Scientist: The target is a DUF1795 domain-containing protein from Morganellaceae: MITESRCVFSEGSVTLPDGYKEQTVNILISPTGNAVNISRDDKPADETFDDYVARQKQLLQRSLKDWQLLEEKPSVLGLDGIHGYLISSRYRPNKKQQVYQIQAVYPFSDTQTLIFTMSSPNAFNDKQWAWMNTLLLSFQPRG

The starting minibinder is: MTKEELKAVLRVLAQFVSPENREVVEEMIEKVDPENKMYLSILLQFMLEDKSFREGLEKMLSQ

Structure prediction before any mutation:
Amino acid sequence: MITESRCVFSEGSVTLPDGYKEQTVNILISPTGNAVNISRDDKPADETFDDYVARQKQLLQRSLKDWQLLEEKPSVLGLDGIHGYLISSRYRPNKKQQVYQIQAVYPFSDTQTLIFTMSSPNAFNDKQWAWMNTLLLSFQPRG
Amino acid sequence: MTKEELKAVLRVLAQFVSPENREVVEEMIEKVDPENKMYLSILLQFMLEDKSFREGLEKMLSQ
């Protein structure tokens, strides 16, 4: 191969064949139903992270029914830390339900963001916030 | 992945969503954009909170 792209996963990597695109989402599911997904997004290198976050919030507002920002605050991923934001919001997918989410977003590099999302049918209580914060603090880069 | 390729994959996954939530999922799929990953993450969480979806996904992924 003249150029070799790799699809990387926990056990190693494989060659990513020409023309293939890789999409990775990690899903954490507890026995009691608490779930977090970990997603990656591409960001233009010339867009600042703050502008990226603003753009994403505008897109959410346009796409989700009755989307409402509840809280946005600084957050650090890991101990030595990547600085990003915790974004708490809700939306109404139909007349009968509201869905709350916490999305923690971090500029992993100039071109990639890392997004942690947890959702609930009810506003998050202190235990759920503490669990999410503990999870985010546990981040360690691979190297 | 194109927008239409992503929607096609998501429509396969929607088959596992319970009937009461399937209409919502289908509406959300139609607004999916590969450049709006925070939206996609929220859609995925909506599906993950559906018990039928979790059970179906586990069966599909089991050895």

Colleague: All structures and binding outcomes here are computed predictions, not measurements.

Scientist: What does the first trial, E35F/F46W, do to the binder?

Colleague: It underperforms badly in silico. Originally, loop residue E35 hydrogen-bonds through its backbone to target Q56, while F46 in helix 3 rests against target P93, Q97 and V99. The variant cannot be placed reliably, so the cause is unclear.

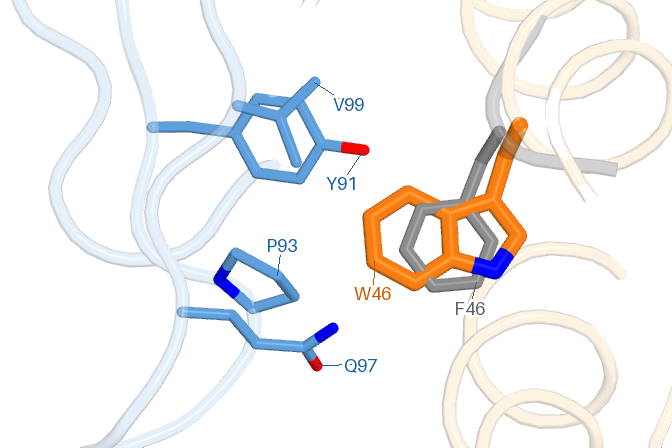
F46W near target Y91, P93, Q97 and V99, with the old side chain gray, the new orange and target residues blue. The close-ups each come from a single predicted structure, whose polar contacts are dashed; some don't hold up in repeat predictions, and the text doesn't count them.

Scientist: And Q45N/F46Y, both in helix 3?

Colleague: That is predicted to bind more tightly and becomes the working design. The shorter N45 keeps hydrogen bonds to target strand residues A35 and N37, adding others to S119 and the T117 backbone. Y46 preserves the ring packing and bonds to target Q97. Either edit could be responsible.

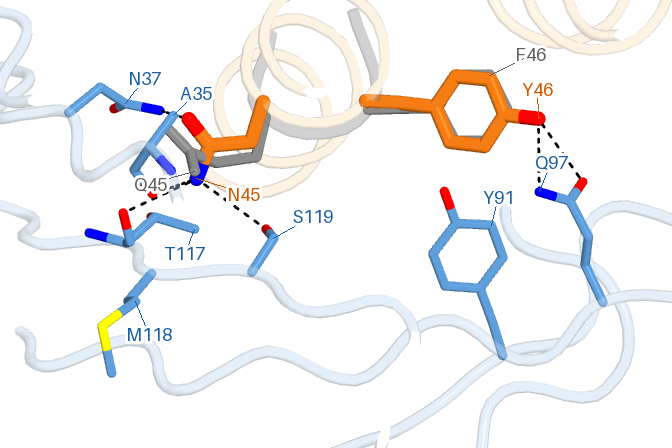
Q45N/F46Y with target A35, N37, Q97, T117 and S119.

Scientist: What about N45Y/R54W?

Colleague: It is far less likely to bind, by the model, and has no dependable placement. Tyrosine may be too large for N45's polar site, but the binder also gives up R54 in helix 4, which contacts target I29 and G33.

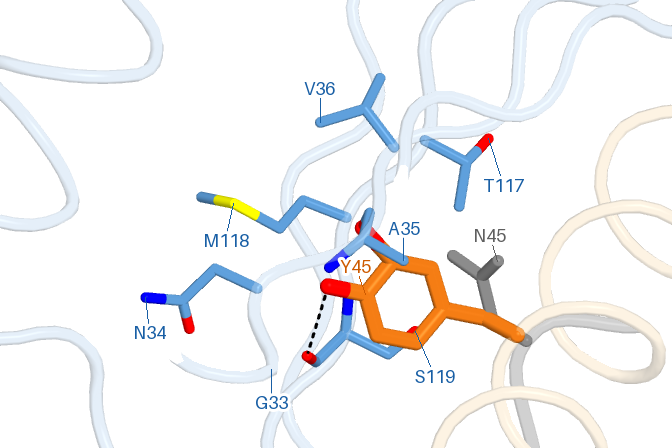
N45Y beside target A35, T117 and S119.

Scientist: How does K31H/R54A fare?

Colleague: Predicted binding is about level, so the working design stays. In helix 2, H31 loses lysine's hydrogen bond to the target S63 backbone, while A54 makes no lasting contact. Both original side chains therefore seem dispensable.

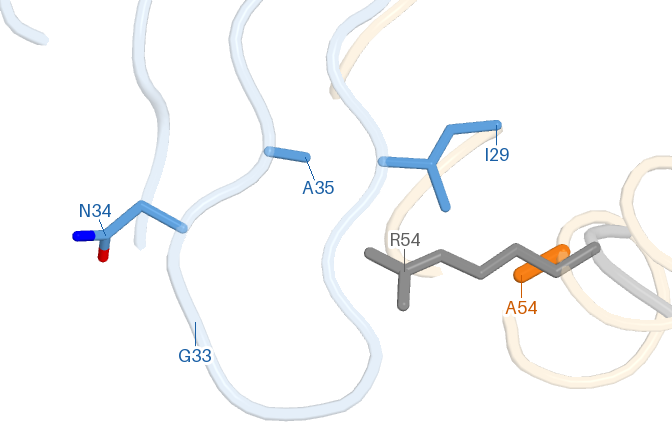
R54A near target I29 and G33.

Scientist: And K31Y/N45R?

Colleague: The modelled interaction gets weaker. Y31 touches target S63 without bonding to it. R45 still bonds to target N37, but no longer to A35, T117 or S119, and binder S41 loses its bonds to target N37. Arginine is plausibly too long for this network.

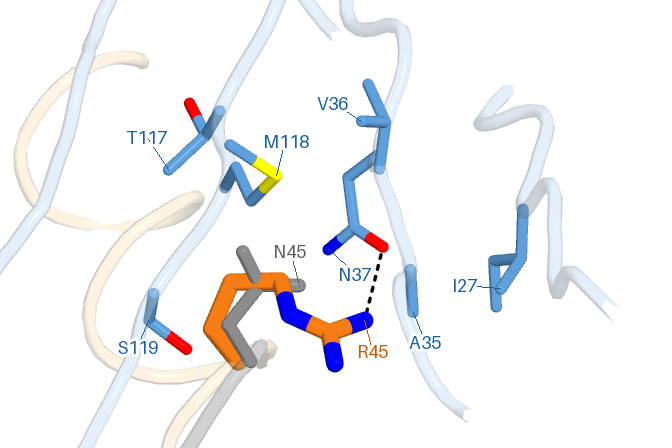
N45R among target A35, N37, T117 and S119.

Scientist: What happens with N45D/L48K?

Colleague: Predicted binding falls sharply. With no trustworthy complex, I can only infer why: aspartate lacks asparagine's hydrogen-bond donor, and lysine puts a charge where L48, in helix 3, covers the target's nonpolar I27 and A35.

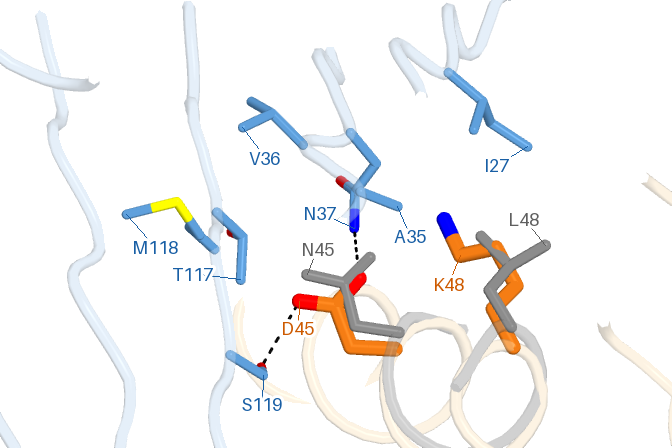
N45D/L48K with target I27, A35, N37 and S119.

Scientist: And K37T/N45Y?

Colleague: This heavily underperforms in silico, again without a reliable arrangement. Threonine probably cannot match K37's reach from helix 3 to target Q23, R40 and D41. Both trials containing N45Y fare poorly, which casts suspicion on tyrosine without isolating it.

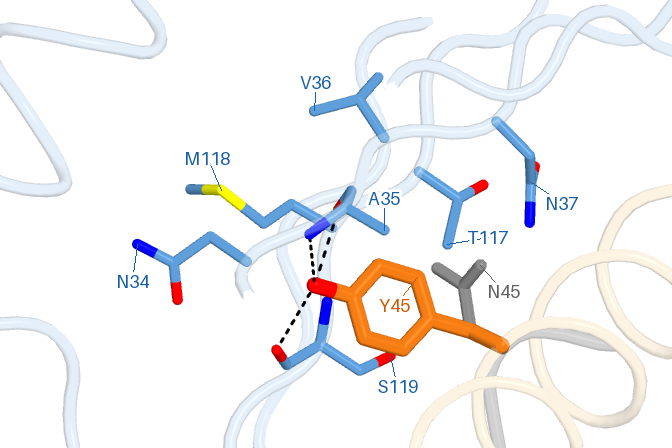
N45Y near target A35, N37, T117 and S119.

Scientist: What does E35Q/I42Y do?

Colleague: It is predicted to bind much more weakly. Position 35 only grazes the target either way. I42, in helix 3, nestles among target L64, Y91, Q101 and Q103. Tyrosine keeps those neighbours and adds hydrogen bonds to target W67 and S89, so the contacts don't explain the drop. Crowding is one possibility.

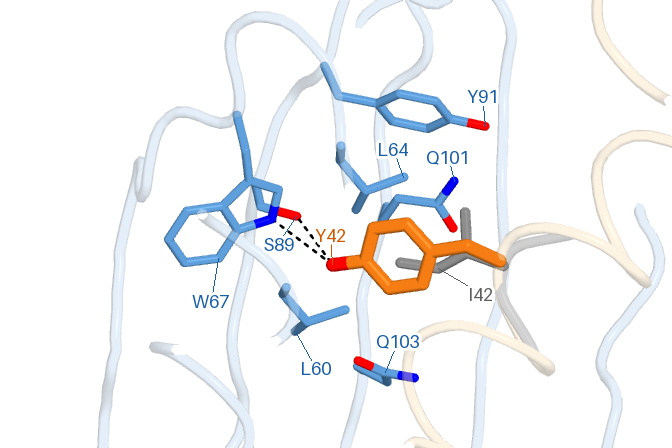
I42Y among target L64, W67, S89 and Y91.

Scientist: How about M38W/Y46R?

Colleague: That underperforms the working design in silico. M38, in helix 3, fills a pocket lined by target Q56, L60, Q103, V105 and I115, and tryptophan reaches further, to Y52 and I87. R46 bonds to target Q97 but loses the ring's packing against P93 and V99. That loss may outweigh any gain, or tryptophan may be too bulky.

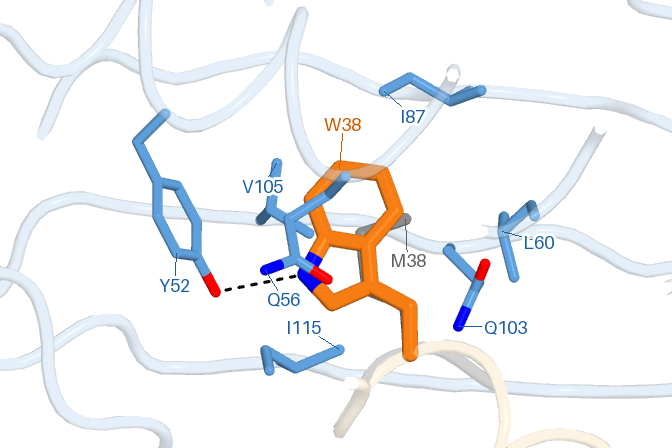
M38W with target Y52, Q56, L60, I87 and I115.

Scientist: And L44K/R54D?

Colleague: Binding is less likely, by the model. L44, in helix 3, lies against target N37, which lysine merely brushes, and D54 loses arginine's hold on target I29 and G33. Since R54A appears tolerated, I suspect the lost leucine packing or the new charges.

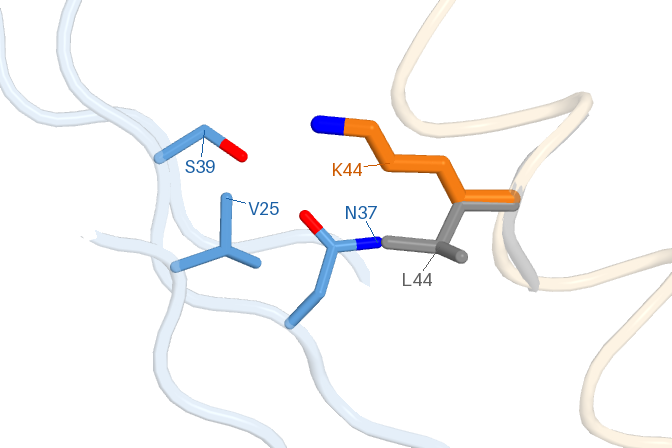
L44K near target V25, N37 and S39.

Scientist: What comes of K37R/E49M?

Colleague: The modelled interaction gets stronger, making this the working design. R37 retains bonds to target Q23 and R40 while adding packing against S39 and I115. In helix 3, M49 trades glutamate's contacts with target N34 and A35 for V99, S119 and S120. A flexible nonpolar chain may suit that patch, though neither edit is tested alone.

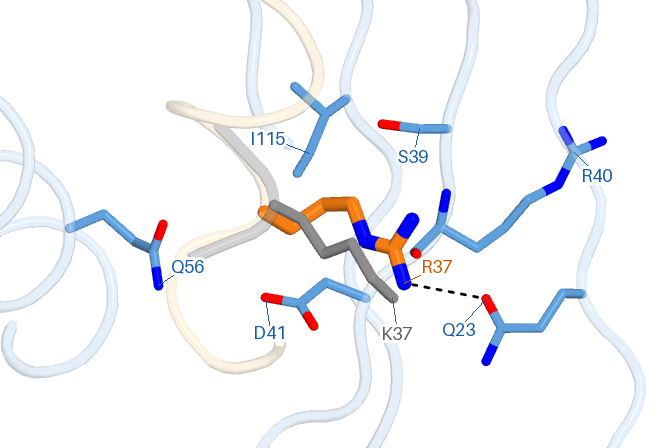
K37R beside target Q23, S39, R40, D41 and I115.

Scientist: And N36E/M38H?

Colleague: It is far less likely to bind, by the model. Loop position 36 still touches target L59. H38 forms side-chain hydrogen bonds to target Q56 and Q103, but loses packing against Q103 and V105 and the backbone bond to Q103. A rigid, polar ring may fit this largely greasy pocket poorly, and E36's charge could also matter.

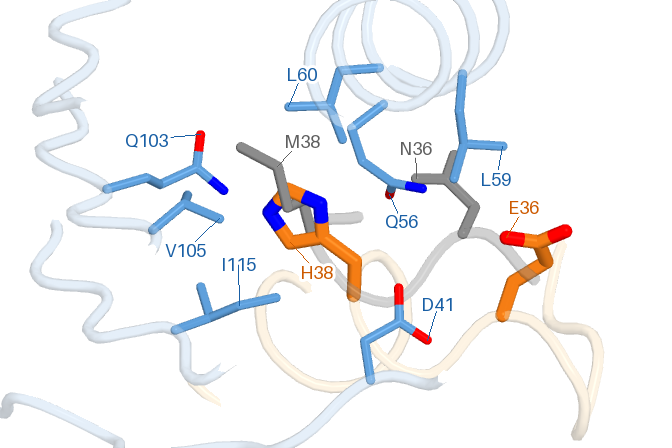
N36E/M38H with target Q56, L59, L60 and Q103.

Scientist: What about K31L/M38Q?

Colleague: It is predicted to bind more weakly. L31 cannot make lysine's bond to target S63, though H31 loses that too at no apparent cost. Q38 keeps most of methionine's contacts, except target V105, so burying a polar amide is the likelier problem.

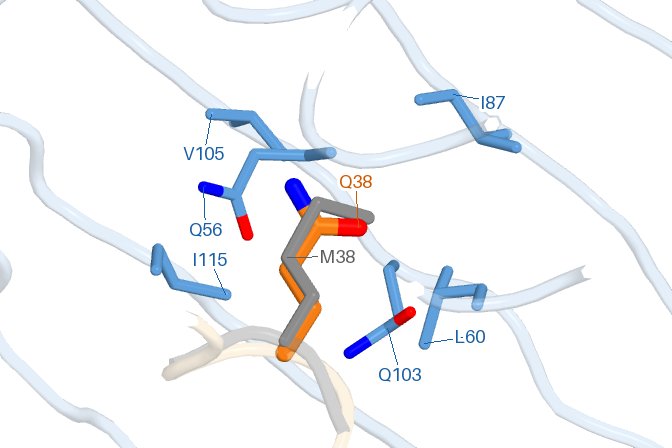
M38Q among target Q56, L60, Q103, V105 and I115.

Scientist: How does N36G/S62G do?

Colleague: It outperforms the working design in silico and replaces it. G36 only skims target L59, where asparagine packs, and position 62, in the binder's tail, has no stable contact before or after. The contacts don't account for the gain. Glycine might ease the turn into helix 3.

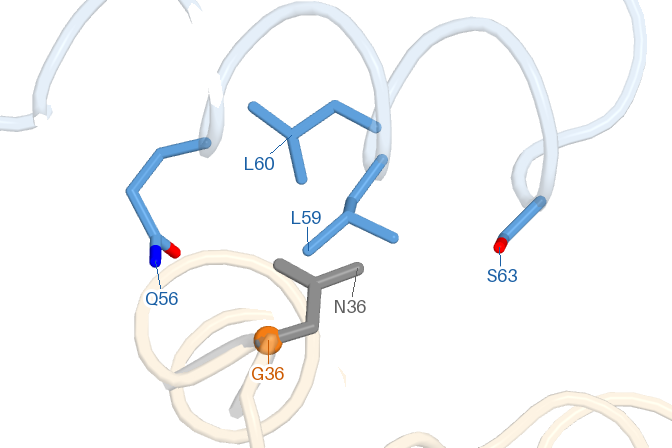
N36G near target Q56 and L59.

Scientist: And D33L/R37K?

Colleague: The modelled interaction is essentially unchanged, so neither edit is kept. Loop position 33 remains at the fringe of target L59. K37 loses arginine's salt bridge to target D41 and bond to R40, yet still lies against D41 and I115, suggesting those polar links aren't essential.

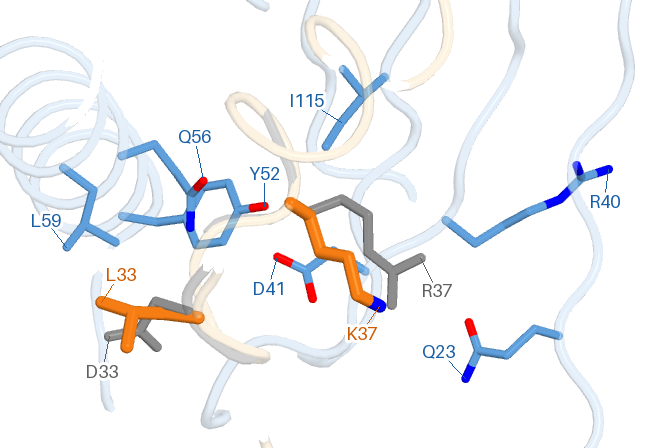
D33L/R37K with target R40, D41, L59 and I115.

Scientist: What does R37L/Y46M do?

Colleague: The modelled interaction gets much weaker. L37 keeps the same contacts as lysine, but offers no positive charge beside target D41. M46 loses tyrosine's bond to target Q97 and scarcely reaches P93 and V99. The missing charge, the missing ring or both could be responsible.

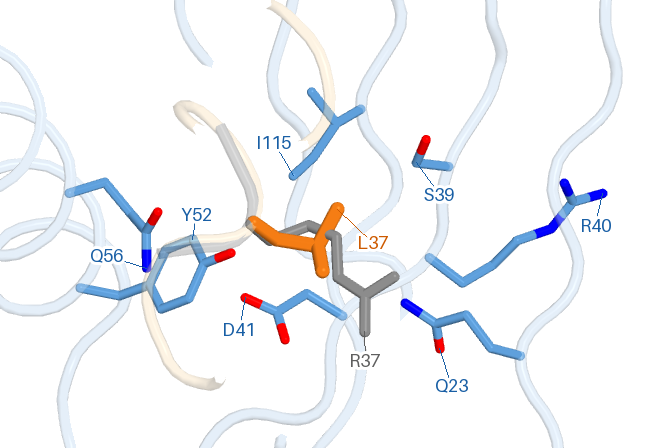
R37L beside target R40, D41, Q56 and I115.

Scientist: Which design is best overall?

Colleague: The one carrying N36G/K37R/Q45N/F46Y/E49M/S62G, predicted to bind far more tightly than the start: MTKEELKAVLRVLAQFVSPENREVVEEMIEKVDPEGRMYLSILLNYMLMDKSFREGLEKMLGQ

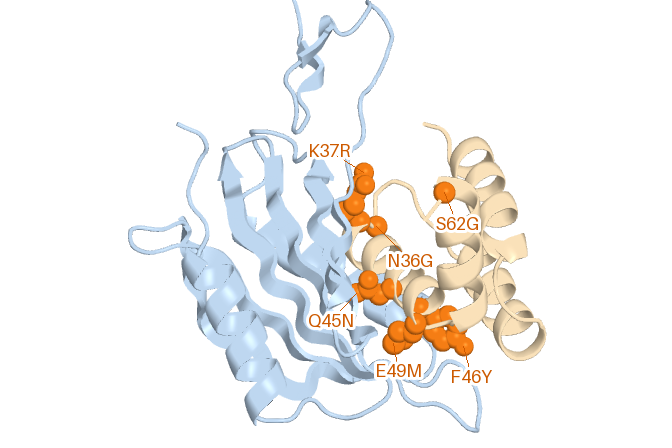
The final complex, with the target pale blue, the binder pale orange and side chains that differ from the start as orange spheres.

Scientist: So what does this target want from a binder?

Colleague: The predictions favor an interface carried by helix 3, although paired edits make individual preferences tentative. They favor methionine at 38 and isoleucine at 42 around target L60 and Q103, and a short, neutral amide at 45 that joins binder S41 in hydrogen-bonding to the target's strands. Around that core, they favor a positive side chain at 37 near target D41, tyrosine at 46 against target P93 and Q97, nonpolar chains at 44, 48 and 49, and perhaps glycine at loop position 36.

Binder positions 31, 33 and 54 look more forgiving. The changes to avoid, by the model, are polar or bulky residues at 38, tyrosine at 42, bulk or charge at 45, lysine at 44 or 48, and giving up the charge at 37 or the tyrosine ring at 46.